User: How does the starting antibody Fv sit on its target, Vps25 (vacuolar protein-sorting-associated protein 25) from Dictyostelium discoideum?

Target: MSNQVFQFPPYYHKEPFFTIQPILNTRKKQFQMWQDLILQYCRYYKIYELDINESIKSNSVLFNNEKINRKLSREALKSIIDDIIENGFAEWVDKEKEKEKEKDKDNNNNNRVLIMWRKPDEWASLIYKWVADCGLLNTVLTVWEIQNGDDSKKQEFHQLNTTILMKSLKVLEKQSKCQTFSQDENVGVKFFSI

Starting design: VH: QVQLQESGPGLVKPSETLSLTCTVSGGSISWMHWTWIRQPPGKGLEWIGYIYEMGETEYNPSLKSRATISVDTSKNQFSLKLSSVTAADTAVYYCAREEIYWNPYSQSEAFDIWGQGTLVTVSS VL: AIQMTQSPSSLSASVGDRVTITCRASQGIRNWLGWYQQKPGKAPKLLIYAASSLQSGVPSRFAGRGSGTDFTLTISSLQPEDFATYYCLQDVNYPHTFGQGTKVEIK

Backbone model:
């Protein structure tokens, strides 16, 4: 009997990987390696958001290797996340609370980060293909049906994070492939042939 | 135990593209830095460049305009393409794995596993 | 690019001799230097990394020293299997560059 668990890379077991490397060329390699690890880990477990403070407090295995007694410091994790955001694979969940945080640096309510291990344009393509394949073009679906409906159960976007789903629908709207609208506090979407 | 094996045509005509593949066995290609190095007959070694999985590449500036390294994870392989070859590109081509020896006193990296090498001759 | 200069280009020695090969970098590379051994028709083999650290499985008769610009590889008692060409490599900057090699031949 085996639990199917994420297979960590060999360098996850090397102690210096958990310490920000002081030399720029080495640090660039280190940060690329952390970005790839974080994105693949989150994809494996279908994690769309990380809370930095909670990850540190809970000793998340992503950032804490108990076998070698090494973990990322809060400052190191923050630096790595900032780099991932700069590269377009993550973003802060609540930007207005980040502005208020500048007044009170100990207030970490806004340390949640959206992890986009698949970008909205890639999700958009998967959703549109599914709609077309199921014969649902020119009909109205709810956002809930896309995320949680029985017809989407086998699709990778089943239970997709709502923020990422809405970003993906905006990609399709800009391409004239769908139109979203509000109806009774629900969001509906109509997909078009092009 | 990880092993590397180069494959590809041994003869390439001038101005054409040299194309080589390195097959990784006994380990996964994922998560590692993979490098091409060449050695003209009777001469020293020249670093060509590396690829990290599907992301980062670096190339020797002398070859950057002509060289492309790519990876195919489904086949556990990485490849070198070198365009517009001349007789000066005749060499034994090696693929190699880069190992990381970072510690507080050193941020050294070295090529701990090499393929056998394959001779590519550029001739009319 | 950082130029790596080895000396001598070749040497002749007998089994049991102490052999020293030098490598000089055109600028400081701290201790980011590797030593490789290559036998005819074979791929290079890593001996020393980080100037002085012995790779696993390499006999202790091999020793590296140096930092900055001046480095040495010493074989304390030459064995028959040690007749080969030796290369240094700097790994501090791109492009990584090798020395031109030192051929160690039987006398």

Expert: With each chain numbered sequentially, VH Trp31 lies against target Pro9, Tyr11, Asp36, Leu37 and Gln40. The VH CDR2 loop meets the helical stretch from target Lys29 to Gln40, while VH CDR3 glutamates pair with target Lys14 and Lys29. VL Arg30 and Trp32 rest on target Ile23, in a loop. All structures and binding effects here come from computation, not experiment.

User: What does the swap VH E109Q do?

Expert: VH Glu109, in CDR3, forms a salt bridge with target Lys29. The swap is predicted to be severely damaging. No reliable pose emerges, possibly because a neutral amide cannot replace the charge pairing.

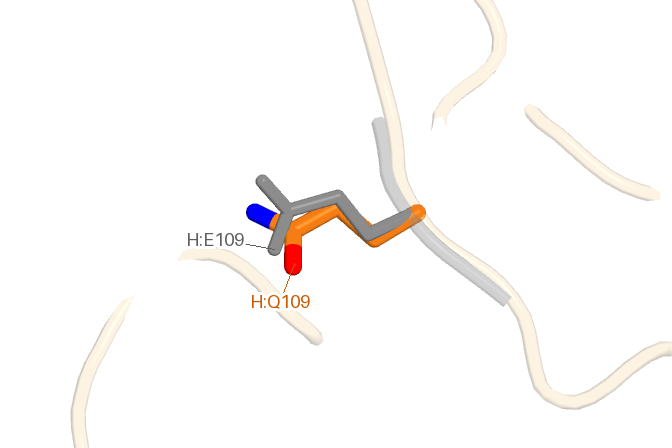
VH E109Q is shown with the old side chain gray and the new orange; target residues, blue elsewhere, are too distant to draw. Here and below, any dashes link polar atoms that lie close in one sampled model; the description keeps to bonds found in a majority of the models.

User: And VH W102H with VL H96M?

Expert: VH Trp102 touches target Pro16, Gln21, Thr26, Gln30 and Met33, while VL His96 has no stable contact. Together these CDR3 swaps are predicted to be very damaging. The binder's placement becomes uncertain, and neither swap can be blamed alone.

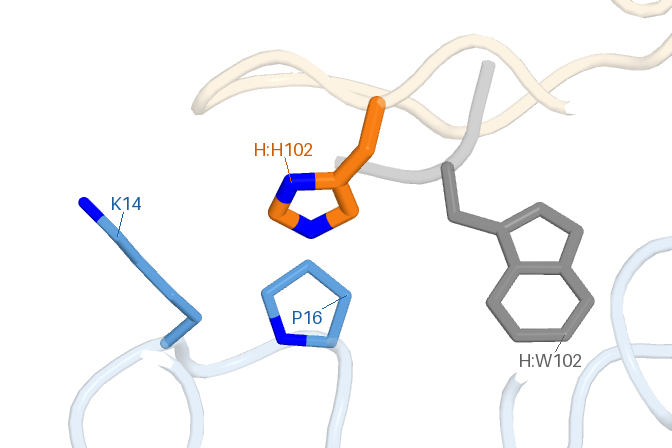
VH W102H is shown with target Lys14 and Pro16.

User: What about VH I100D with VL H96K?

Expert: VH Ile100, in CDR3, rests on target Met33, and VL His96 lacks a steady partner. This step is predicted to be strongly damaging and yields no dependable pose. Burying new charges may be costly, though their effects cannot be separated.

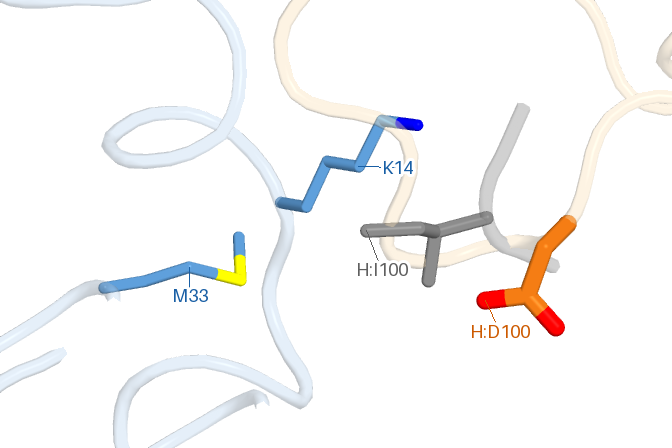
VH I100D appears with target Lys14 and Met33.

User: How does VH E53Y with VL H96W fare?

Expert: VH Glu53, in CDR2, lies against target Asp36 and hydrogen-bonds to Gln40; VL His96 makes no lasting contact. The pair is predicted to be advantageous, and this variant becomes the current lead. VH Tyr53 and Tyr52 both gain hydrogen bonds to target Asp36, while VL Trp96 grazes target Lys29. Removing an acid beside an acid may help, but credit belongs to the pair.

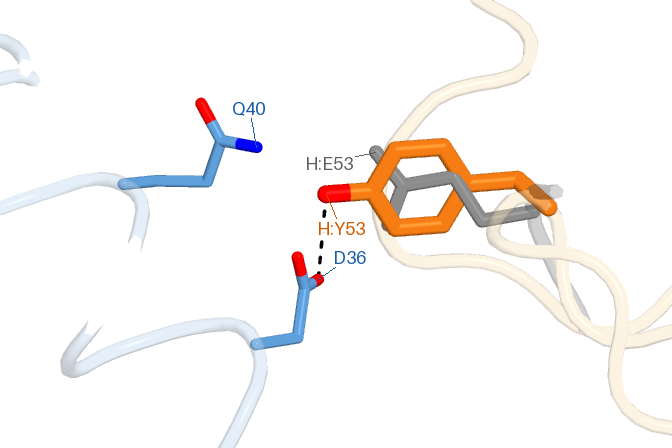
VH E53Y is drawn with target Asp36 and Gln40.

User: What happens with VH E99Q?

Expert: VH Glu99, in CDR3, makes a salt bridge to target Lys14. Against the current lead, neutralizing it is predicted to be severely damaging. No trustworthy pose remains, suggesting that this charge helps anchor the loop.

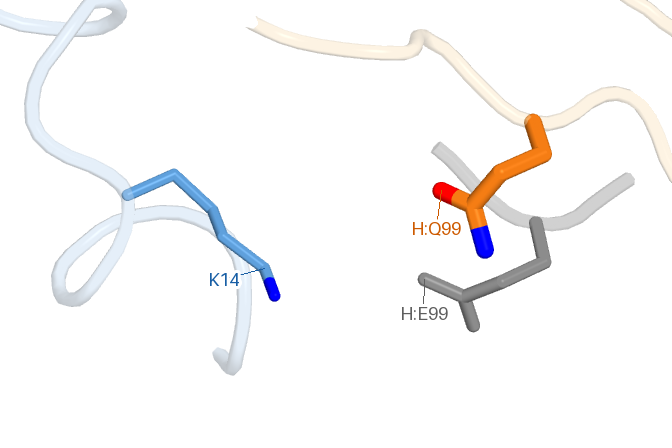
VH E99Q is shown with target Lys14.

User: And VH Q107H?

Expert: VH Gln107, in CDR3, hydrogen-bonds to target Gln21 and touches Thr26. Histidine here is predicted to be very damaging. It keeps the bond but shifts onto target Pro22 and Ile23, so a rigid ring may fit less well than flexible glutamine.

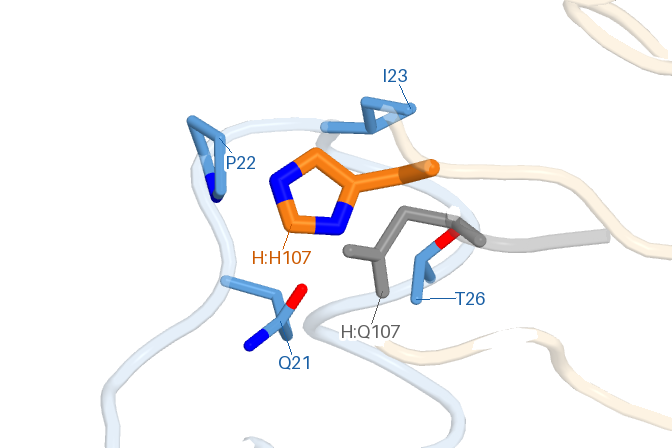
VH Q107H appears with target Gln21, Pro22, Ile23 and Thr26.

User: What does VH M54Y change?

Expert: VH Met54, in CDR2, only brushes target Asp36 and Gln40. Tyrosine is predicted to be tolerated, with no clear gain, so methionine stays. The tyrosine hydrogen-bonds to target Gln35 and meets Asp36, while VH Glu56 and Glu58 pair with target Lys28. These added contacts leave the flat result unexplained.

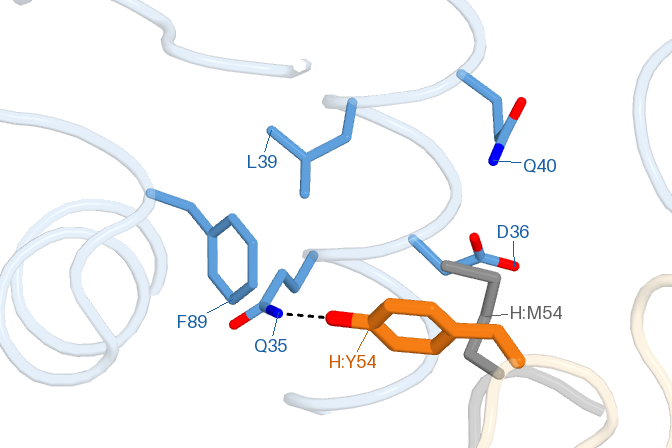
VH M54Y is drawn with target Gln35, Asp36, Leu39, Gln40 and Phe89.

User: And VH M54R?

Expert: The same methionine, skimming target Asp36 and Gln40, becomes arginine. This is predicted to be advantageous and joins the current lead. VH Arg54 forms a salt bridge with target Asp36, and that complementary charge probably supplies what methionine and tyrosine lack.

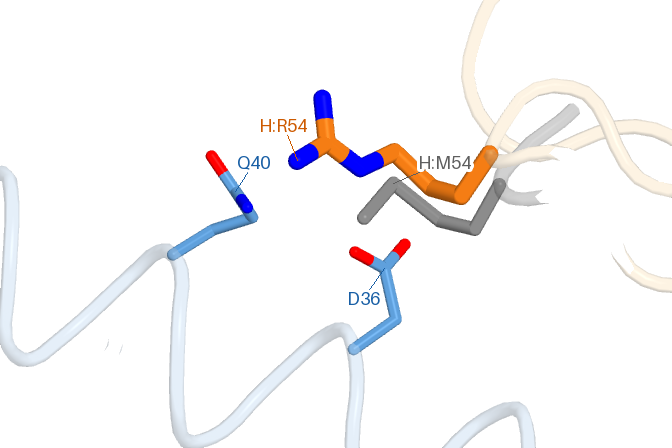
VH M54R is shown with target Asp36 and Gln40.

User: How about VH W31L?

Expert: VH Trp31, in CDR1, now covers target Phe6, Pro9, Tyr11, Asp36, Leu37 and Gln40. Leucine is predicted to be tolerated, about level with tryptophan, and is not kept. It retains much of the packing and adds a backbone hydrogen bond to target Tyr11, which VH Tyr52 releases. A smaller hydrophobic group apparently suffices.

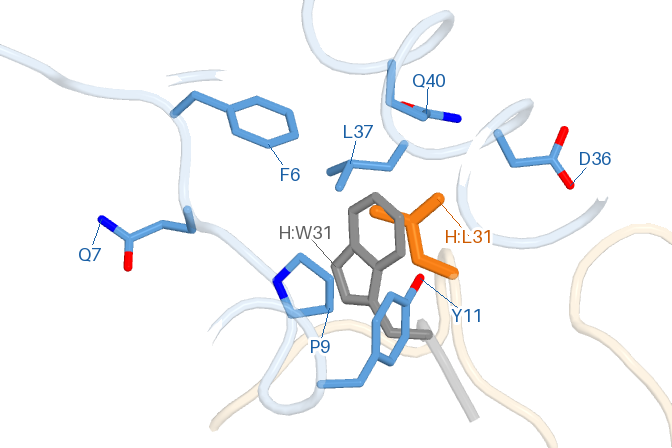
VH W31L appears with target residues including Phe6, Pro9, Tyr11 and Leu37.

User: What does VH S106R do?

Expert: VH Ser106, in CDR3, has no consistent target contact. The swap is predicted to be tolerated without benefit, leaving the current lead unchanged. Arginine finds no steady partner either, presumably leaving its charge unused.

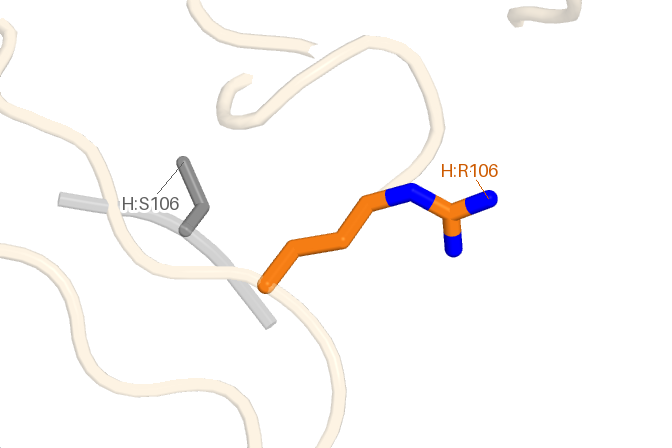
VH S106R is shown with no target residue near enough to draw.

User: And VH S106G?

Expert: That unengaged serine loses its side chain. The step is predicted to be strongly advantageous and is carried forward. Glycine lightly touches target Pro16, Gln21 and Pro22. VH Gln107 gains target Pro16, and VH Tyr53 hydrogen-bonds to target Gln40, while VH Trp102 leaves target Phe17 and Thr26. Glycine's small size and backbone freedom may let the loop settle as serine and arginine cannot.

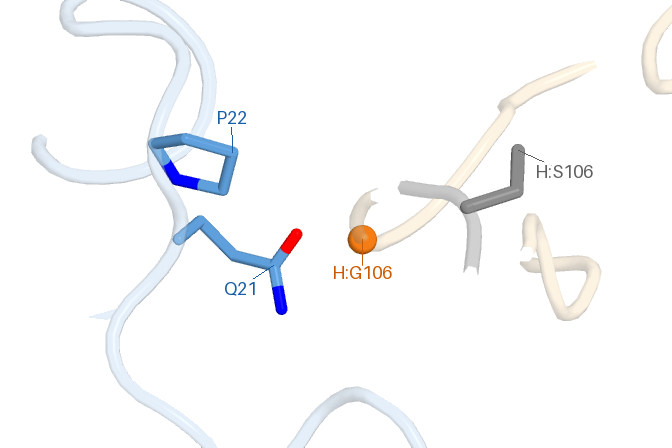
VH S106G is drawn with target Gln21 and Pro22.

User: What about VH Q107V?

Expert: VH Gln107 now lies against target Pro16, Gln21 and Thr26, with a backbone hydrogen bond to Gln21. Valine is predicted to be severely damaging. It loses that bond and the Pro16 contact. Taken with histidine, this suggests a need for a long, flexible, polar side chain.

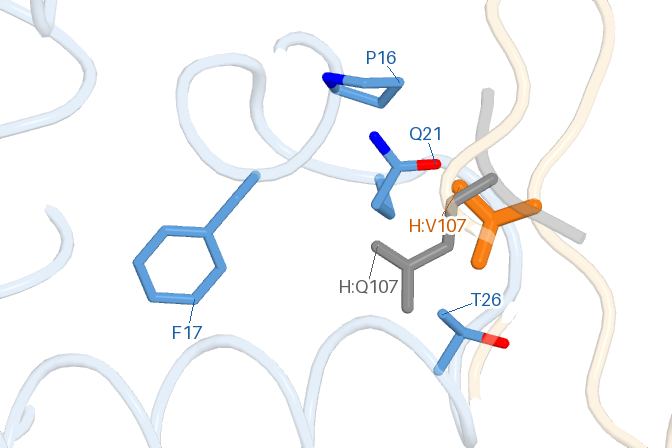
VH Q107V appears with target Pro16, Phe17, Gln21 and Thr26.

User: How does VH Y50E fare?

Expert: VH Tyr50, in CDR2, leans on target Lys29. Replacing it is predicted to be damaging. VH Glu50 gains a salt bridge to that lysine while VH Glu109 loses its own, so the extra acid probably competes for an already paired charge.

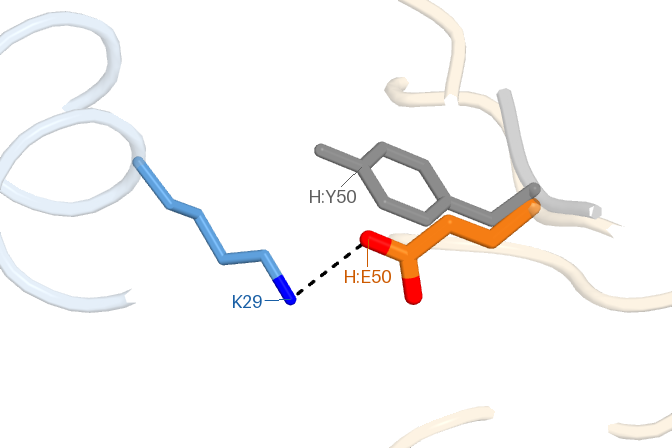
VH Y50E is shown with target Lys29.

User: And VH W102N?

Expert: In the current lead, VH Trp102 rests only on target Pro16. Asparagine is predicted to be slightly advantageous and is kept. It makes the same contact, so contacts do not explain the gain; perhaps the large ring is dispensable in the glycine-containing loop.

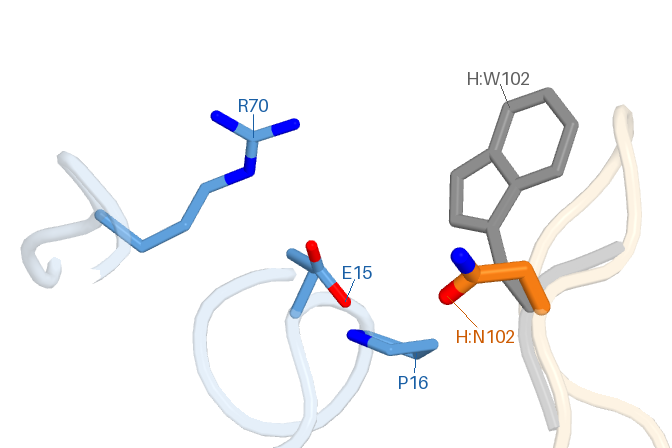
VH W102N is drawn with target Glu15, Pro16 and Arg70.

User: Which design ranks highest overall?

Expert: The variant with VH E53Y, M54R, W102N and S106G plus VL H96W. It is predicted to bind far better than the start, with a confidently modelled interface.

Final design: VH: QVQLQESGPGLVKPSETLSLTCTVSGGSISWMHWTWIRQPPGKGLEWIGYIYYRGETEYNPSLKSRATISVDTSKNQFSLKLSSVTAADTAVYYCAREEIYNNPYGQSEAFDIWGQGTLVTVSS VL: AIQMTQSPSSLSASVGDRVTITCRASQGIRNWLGWYQQKPGKAPKLLIYAASSLQSGVPSRFAGRGSGTDFTLTISSLQPEDFATYYCLQDVNYPWTFGQGTKVEIK

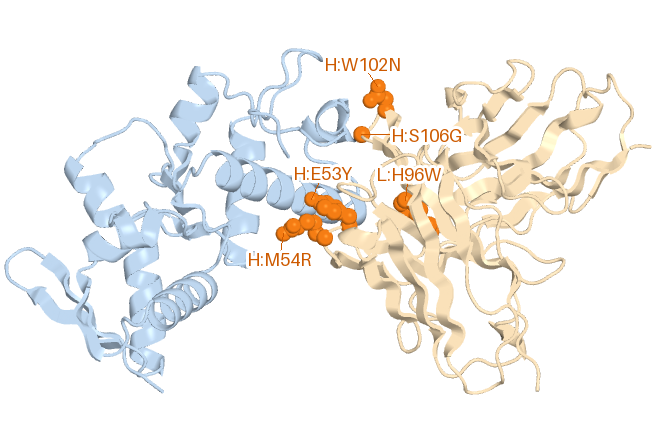
The whole final complex shows the target pale blue, the binder pale orange and the changed side chains as orange spheres.

User: What does this target want from a binder?

Expert: The predictions favor acids at VH 99 and 109, facing target Lys14 and Lys29, and VH Tyr52, Tyr53 and Arg54 around target Asp36, although Tyr53 is assessed only alongside VL Trp96. VH 31 suits hydrophobic tryptophan or leucine. Near target Pro16 and Gln21, they favor VH Gly106 and Gln107, with Asn102 slightly preferred in that setting. They disfavor neutralizing either acid, crowding target Lys29 with another at VH 50, or putting histidine or valine at VH 107.